Designing a minibinder against an ArnR1-like winged helix protein

The surface this binder covers is mostly one face of a helix near the target's N-terminus, where hydrophobic side chains lie among polar and charged ones. The target is an ArnR1-like winged helix-turn-helix domain-containing protein from Methanobrevibacter, or possibly one domain of it, and the binder has 93 residues.

Target sequence: MDKETIDAISYVQMSKYRMKVLIDLKEGLKIPSIIAESTGIRINHVSRTLKELKEKQLIIVLNPEKTQGRLYQITDLGKEVLKYIK

Starting binder: SRQIRTLEEFVGIGEELVEITRRAAESGRATEEILEAANGIFMAIFATMNDWAETADEELAAALEEAAEPLHKYHTQFLSTWFDWQEEVARRQ

Folding the sequences together gives this model.
């Protein structure tokens, strides 16, 4: 297993917010307000968590030019990391 | 505060777990059960830190962020050792 994947597994496992948001996005594309509703996490924490996951390439934004209604999608790396999360 | 002092202890425990795991793997004394138990200690540390973060004031929140960096590094090193050990065991069997 490569270092990027191992680093990402640890990064997600150390934060319940990262774990919950990444798991939630396995269900499909979502905007931040829907992620907040489905996880029960406050919207400002969701926004910070999404930035963190994006920086680690665990998620992407499909419509980055929009200021509202950004669609977040889990990446293949994100899906791989979730295999090690229980 | 007691929480900030405890965070310093958590970082020290993370460092010790990396070293203990490295020695166990190198000496042939590692087992899956021992490595799972060591990972359980990391997970308990993270669970405690996550609980504190929910109600942390600015001082504790800063201390949590400061502790998170080395703990992430140590946990990554620990997992790397564990996965390498699993590959070595599989190759021998």
């Amino acid at each position: 297993m490569d270092k990027e994947t191992i680093d990402a597994i640890s990064y997600v496992q150390m934060s319940k917010y990262r774990m919950k948001v990444l798991i939630d996005l396995k269900e499909g594309l979502k905007i931040p307000s829907i992620i907040a509703e489905s996880t029960g996490i406050r919207i400002n924490h969701v926004s910070r968590t999404l930035k963190e996951l994006k920086e680690k390439q665990l998620i992407i934004v499909l419509n980055p030019e929009k200021t509202q209604g950004r669609l977040y999608q889990i990446t293949d790396l994100g899906k791989e990391v979730l295999k090690y999360i229980k | 505060s007691r929480q900030i002092r405890t965070l310093e202890e958590f970082v020290g425990i993370g460092e010790e777990l990396v070293e203990i795991t490295r020695r166990a793997a190198e000496s042939g004394r590692a087992t899956e059960e021992i490595l799972e138990a060591a990972n359980g200690i990391f997970m308990a540390i993270f669970a405690t830190m996550n609980d504190w973060a929910e109600t942390a004031d600015e001082e504790l929140a800063a201390a949590l962020e400061e502790a998170a960096e080395p703990l992430h590094k140590y946990h990554t090193q620990f997992l790397s050792t564990w996965f390498d050990w699993q590959e070595e065991v599989a190759r021998r069997q």

Every structure and effect described here is predicted, and none rests on a binding measurement.

At the start, binder helix 2 sets M43 against target Q13, F46 against target M14, and N50 and E54 against target K16. Binder helix 3 runs H72, H75, T76 and L79 along the target stretch from I6 to M14, and its F83 meets target M1, I6 and Y84. Each round is compared with the baseline, the best design so far, and changes carry forward only when they improve on it. All changes are in the binder.

Q: What happens when K73E reverses a charge on helix 3?

A: The design ranks about level with the baseline, so K73 stays. Neither lysine nor glutamate makes lasting contact with the target, which probably explains why the sign of the charge matters so little.

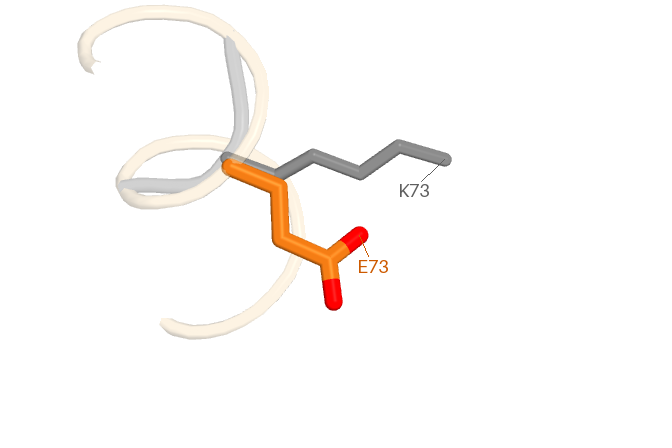
K73E, with the old side chain gray and the new one orange; target residues, blue in close-ups, are too distant to be drawn here. Each close-up shows one of several predicted models, with close polar atoms joined by dashes; the description keeps to bonds found in a majority of the models.

Q: How does F83E, further along helix 3, fare?

A: It scores below the baseline. The phenylalanine ring rests against target M1, I6 and Y84. Glutamate still reaches M1 and I6 and adds a hydrogen bond to the M1 backbone, but it loses Y84. The new bond seems a poor exchange for a ring covering this hydrophobic patch.

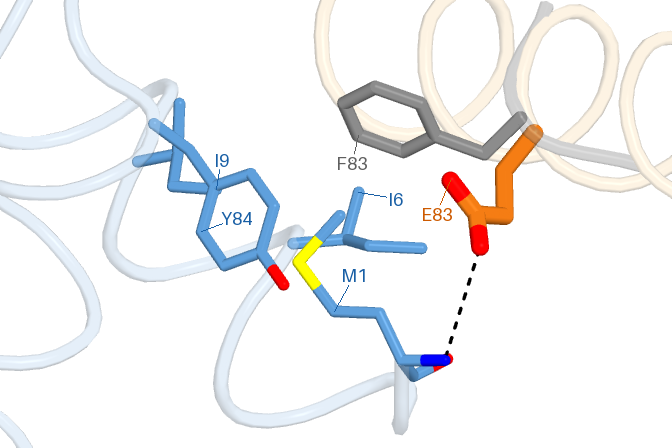
F83E, shown with target M1, I6, I9 and Y84.

Q: What does E54M do on helix 2?

A: It is predicted to be tolerated, with no gain to carry forward. Glutamate lies against target K16 and forms a salt bridge with it, while methionine keeps no regular contact. That charge pair apparently contributes little.

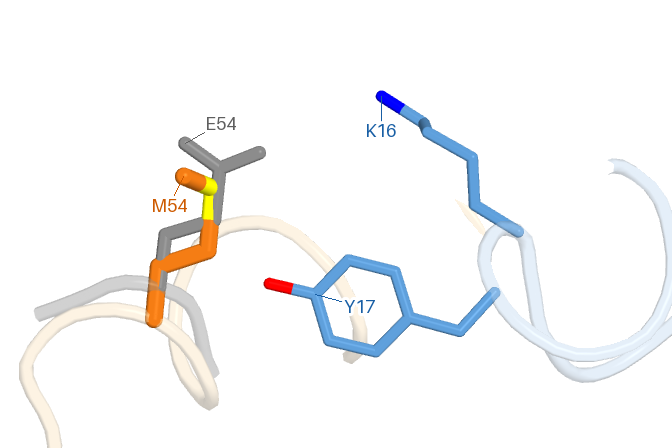
E54M beside target K16 and Y17.

Q: And L79E, which puts an acid on helix 3?

A: This ranks far worse. Leucine sits against target S10, whereas the glutamate variant cannot be placed on the target with confidence. There are no new contacts to interpret, but burying a charge within the interface is a plausible cost.

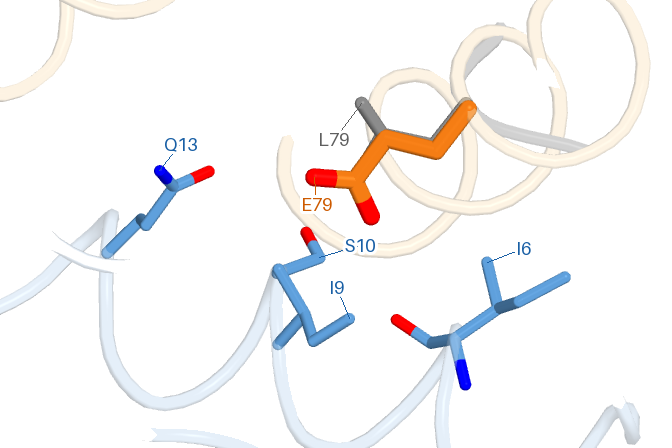
L79E, laid onto the earlier design's pose, with target I6, I9, S10 and Q13.

Q: What comes of trimming a methyl group from helix 3 with A68G?

A: The ranking hardly moves, and A68 remains. Alanine and glycine both only graze target M14, so the interface has little to lose here.

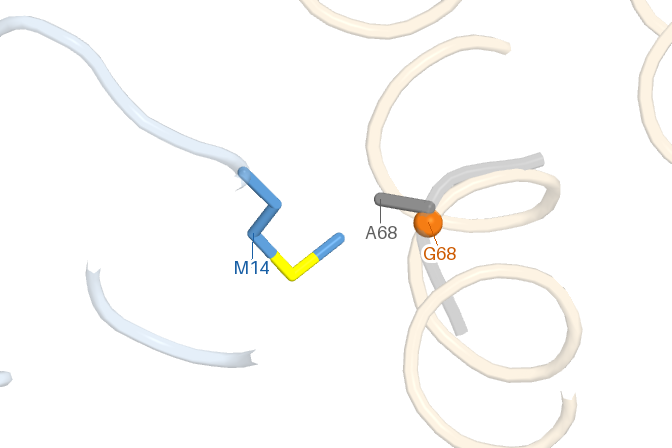
A68G next to target M14.

Q: How do two tyrosines on helix 3, H72Y and S80Y, fare together?

A: The pair is predicted to be damaging. H72 hydrogen-bonds to both the side chain and the backbone of target D7 and lies against target S10, Y11 and M14. Y72 keeps most of this and adds a backbone-mediated bond with S10, but loses the bond to the D7 side chain. S80 only brushes target I6, while Y80 leans on target K3 and I6 and bonds to D7. Nearby, binder T76 trades its contact with I6 for a hydrogen bond to S10. This round alone cannot say which change is responsible.

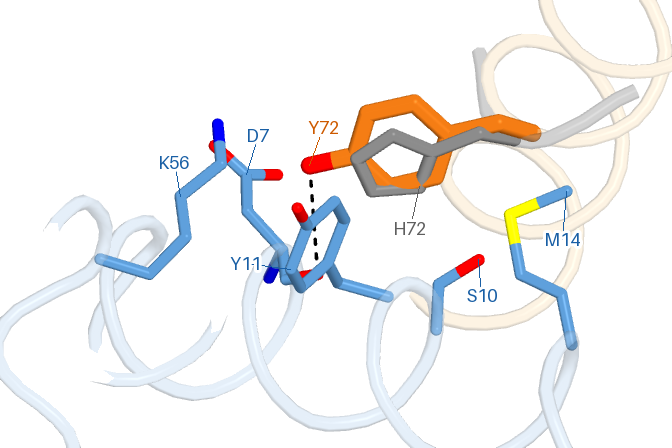
H72Y among target D7, S10, Y11, M14 and K56.

Q: What about S80Y alone?

A: It scores about the same as the baseline and is not kept. Tyrosine again reaches target K3 and I6, so added contact need not mean a better design. The result also points to H72Y as the likelier liability in the pair, perhaps because the compact histidine is better placed to bond with the target D7 side chain.

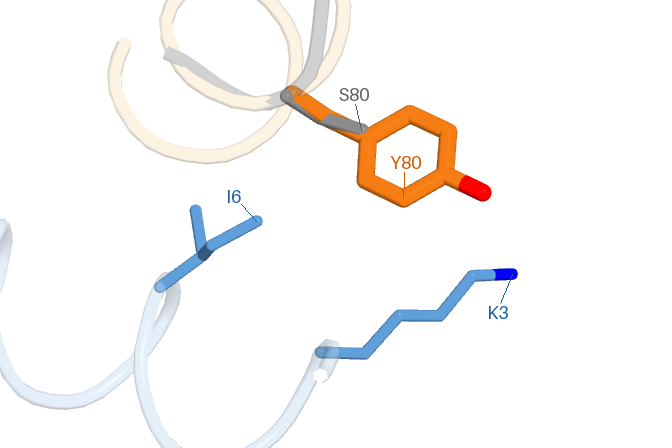
S80Y with target K3 and I6.

Q: What if L79S is combined with S80W?

A: The design ranks worse. Serine gives up leucine's contact with target S10 and only skims target I6. Tryptophan settles against target K3 and I6, while binder T76 loses touch with I6. Removing the leucine may be the main cost, although the two changes are not separated.

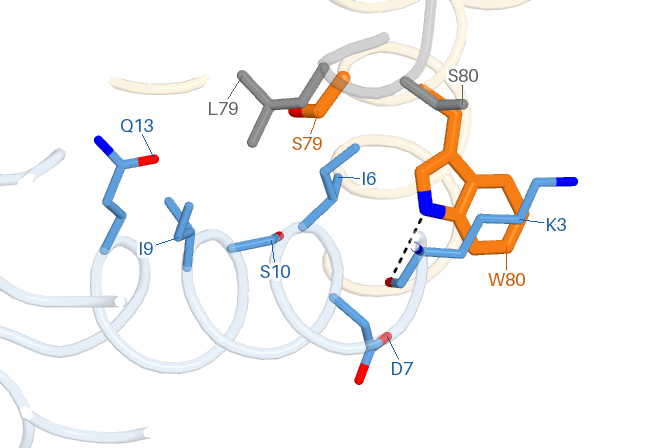
S80W and L79S with target K3, I6, D7, I9, S10 and Q13.

Q: What follows from N39Q, which lengthens an amide side chain on helix 2?

A: It scores above the baseline and is carried forward. Asparagine has no consistent partner on the target, but glutamine hydrogen-bonds to target Q13. The extra methylene probably supplies the reach that lets the two amides pair.

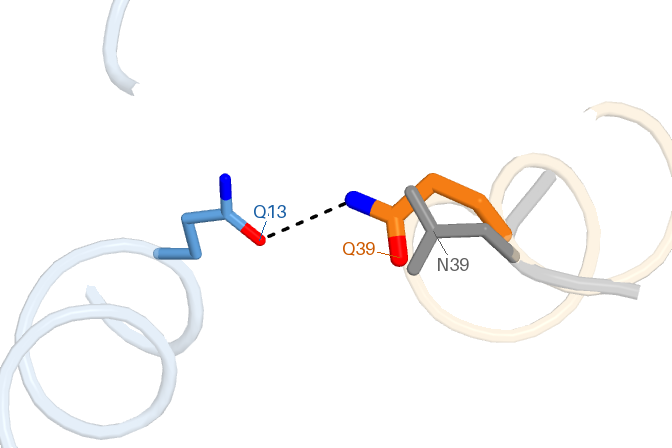
N39Q beside target Q13.

Q: With Q39 in place, how does T76E on helix 3 compare?

A: It ranks worse. Both threonine and glutamate touch target I6 and D7, but glutamate brings a negative charge close to that of D7. Repulsion between the two acids is the likely cause.

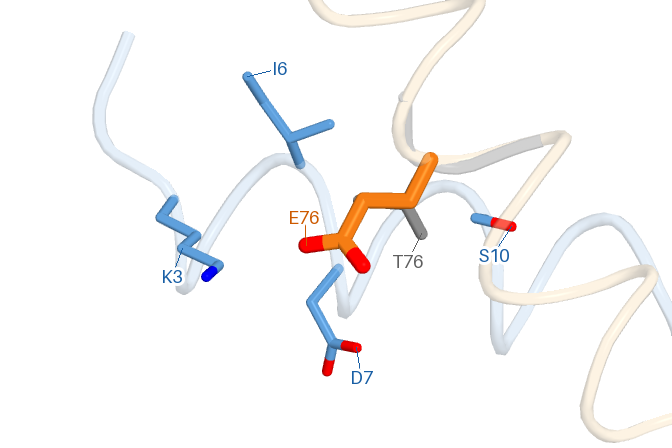
T76E with target K3, I6, D7 and S10.

Q: What is the effect of M43S on helix 2 together with F83I on helix 3?

A: The combination scores below the baseline. Serine loses the contact that methionine makes with target Q13. F83, which in this baseline spans target M1, I6, I9 and Y84, gives way to an isoleucine that reaches only M1 and I6. Both smaller side chains cover less of the target, and either or both could account for the drop.

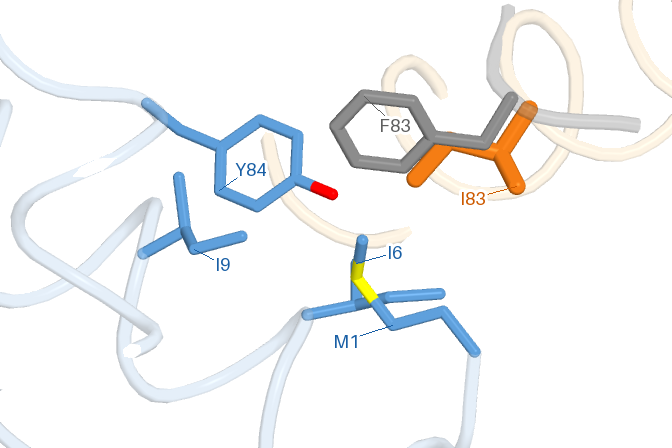
F83I with target M1, I6, I9 and Y84.

Q: How does the design respond to F46Y plus L79A?

A: The predicted damage is large. In the baseline, binder F46 rests on target M14 and binder L79 on target I9 and S10; the variant has no reliable placement on the target. Alanine may leave a gap where leucine sits, but the added hydroxyl at binder position 46 cannot be ruled out.

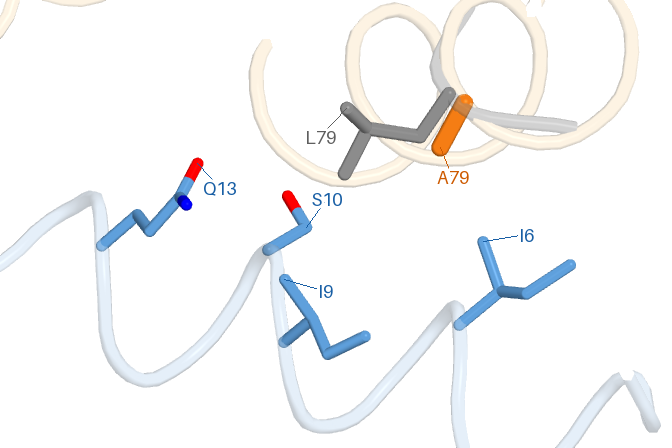
L79A, laid onto the earlier design's pose, with target I6, I9, S10 and Q13.

Q: What about A44G on helix 2 with T76V on helix 3?

A: The pair is predicted to be advantageous, and both changes join Q39 in the baseline. Neither alanine nor glycine at binder position 44 engages the target. Threonine touches target I6 and D7, whereas valine touches only I6, and binder M43 gains a contact with target M19. Swapping a hydroxyl for a methyl plausibly suits the hydrophobic I6, though neither change is tested alone.

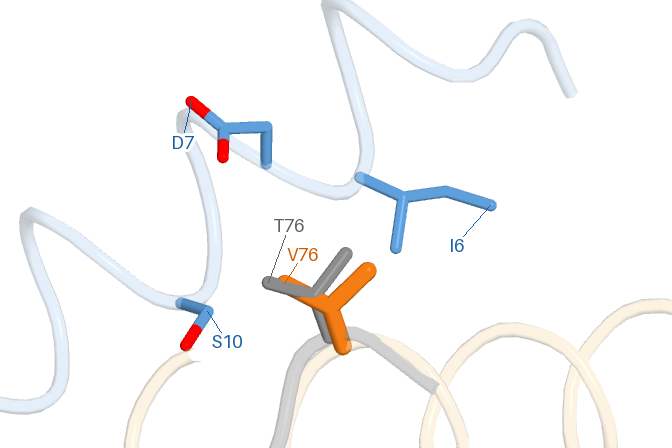
T76V with target I6, D7 and S10.

Q: What happens when N50D and A53E add two acids to helix 2?

A: The design ranks on a par with the baseline, which stands. N50 hydrogen-bonds to the backbone of target M14 and K16. Aspartate keeps the K16 bond and still lies against that residue, but loses the M14 bond, as might be expected of a side chain with no amide hydrogen to donate. Binder position 53 makes no lasting target contact either way.

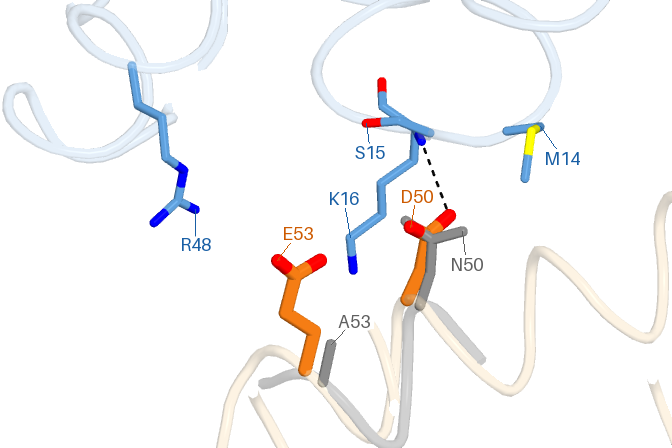
N50D and A53E with target M14, S15, K16 and R48.

Q: How does L79V, a swap for a shorter hydrophobic side chain, turn out?

A: It scores far below the baseline. Leucine now spans target I6, I9 and S10, while valine reaches only I6. Hydrophobic character alone seems insufficient, and valine's shorter reach and branching next to the backbone may both fit poorly. Size cannot be the whole story, since serine, paired with S80W on an earlier baseline, costs less.

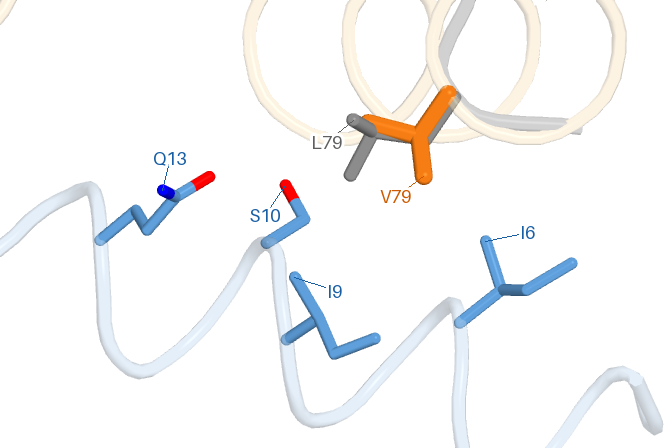
L79V with target I6, I9, S10 and Q13.

Q: And a larger side chain at the same position, L79F?

A: It ranks worse, though the fall is smaller than with valine. The ring keeps target I9 and S10 but exchanges I6 for Q13, and binder M43 loses target M19. Phenylalanine appears to fill the space differently, missing the close fit of leucine.

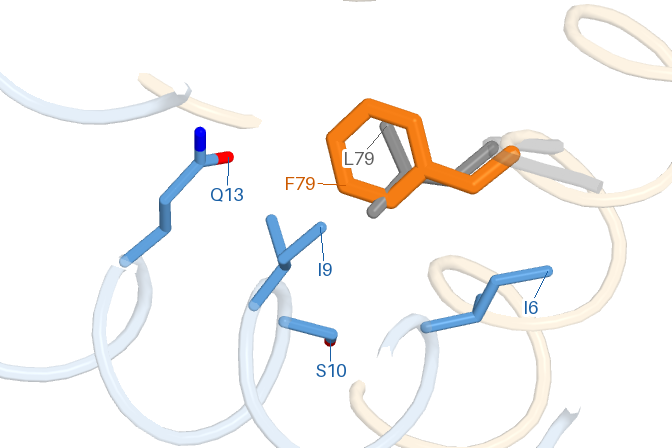
L79F with target I6, I9, S10 and Q13.

Q: What results from pairing L79Y with F83I?

A: Together they are predicted to be damaging. Tyrosine keeps target I9 and reaches target Y84, but leaves I6 and S10. Isoleucine retains only target M1 from the patch that F83 covers, and binder M43 again loses target M19. Neither changed residue now touches target I6, which may contribute to the loss.

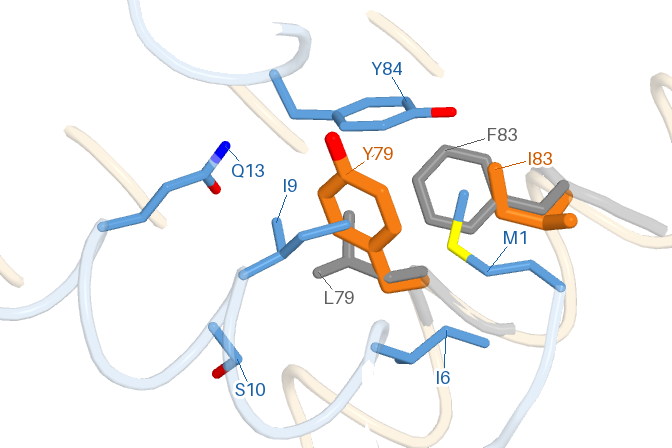
L79Y and F83I with target M1, I6, I9, S10, Q13 and Y84.

Q: What does I41R, which puts a positive charge on helix 2, do?

A: It ranks better and becomes the baseline. Neither isoleucine nor arginine holds a contact with the target, and binder M43 loses target M19, so the contacts do not explain the gain. They do suggest that touching M19 is dispensable.

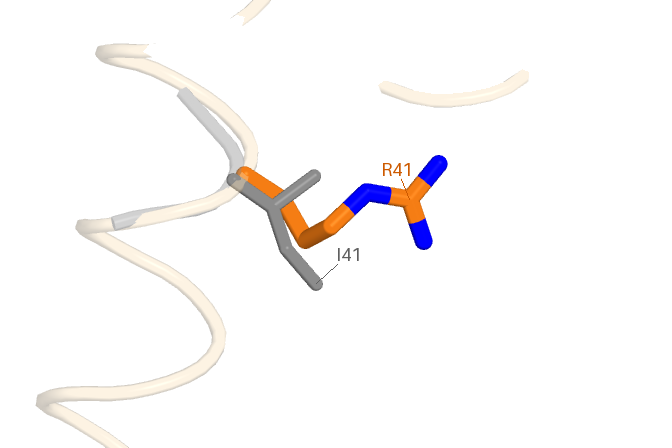
I41R, with no target residue near enough to be drawn.

The best design overall carries N39Q, I41R, A44G and T76V. It ranks far better than the start, and its interface is predicted with confidence.

Final binder: SRQIRTLEEFVGIGEELVEITRRAAESGRATEEILEAAQGRFMGIFATMNDWAETADEELAAALEEAAEPLHKYHVQFLSTWFDWQEEVARRQ

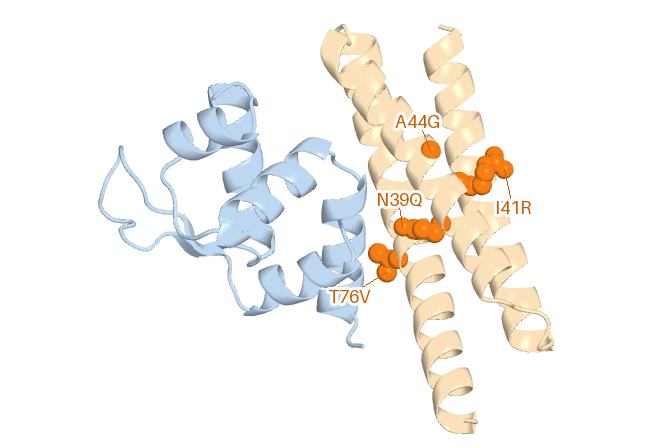
The final complex, with the target pale blue, the binder pale orange and the side chains that differ from the start as orange spheres.

The predictions favor a binder whose helix 3 fits closely over the target's hydrophobic patch. Binder position 79 is the most sensitive of those tried and prefers leucine, lying across target I6, I9 and S10; every design that replaces it ranks lower. Position 83 favors phenylalanine, covering target M1, I6, I9 and Y84. Position 76 suits a small uncharged side chain against target I6, with valine favored when accompanied by A44G.

Around that core, the predictions favor polar side chains with the reach to meet their partners: glutamine at binder position 39 for target Q13, and probably histidine at 72 for target D7. Binder H75 bonds to target S10, and binder M43 and F46 cover target Q13 and M14, though none of these is tested alone. Binder N50 and E54 meet target K16 but tolerate the replacements tried, and arginine at 41 is favored for reasons the interface does not reveal.

The predictions argue against acids at binder positions 76, 79 and 83, against smaller or aromatic substitutes for L79, and against giving up the ring of F83.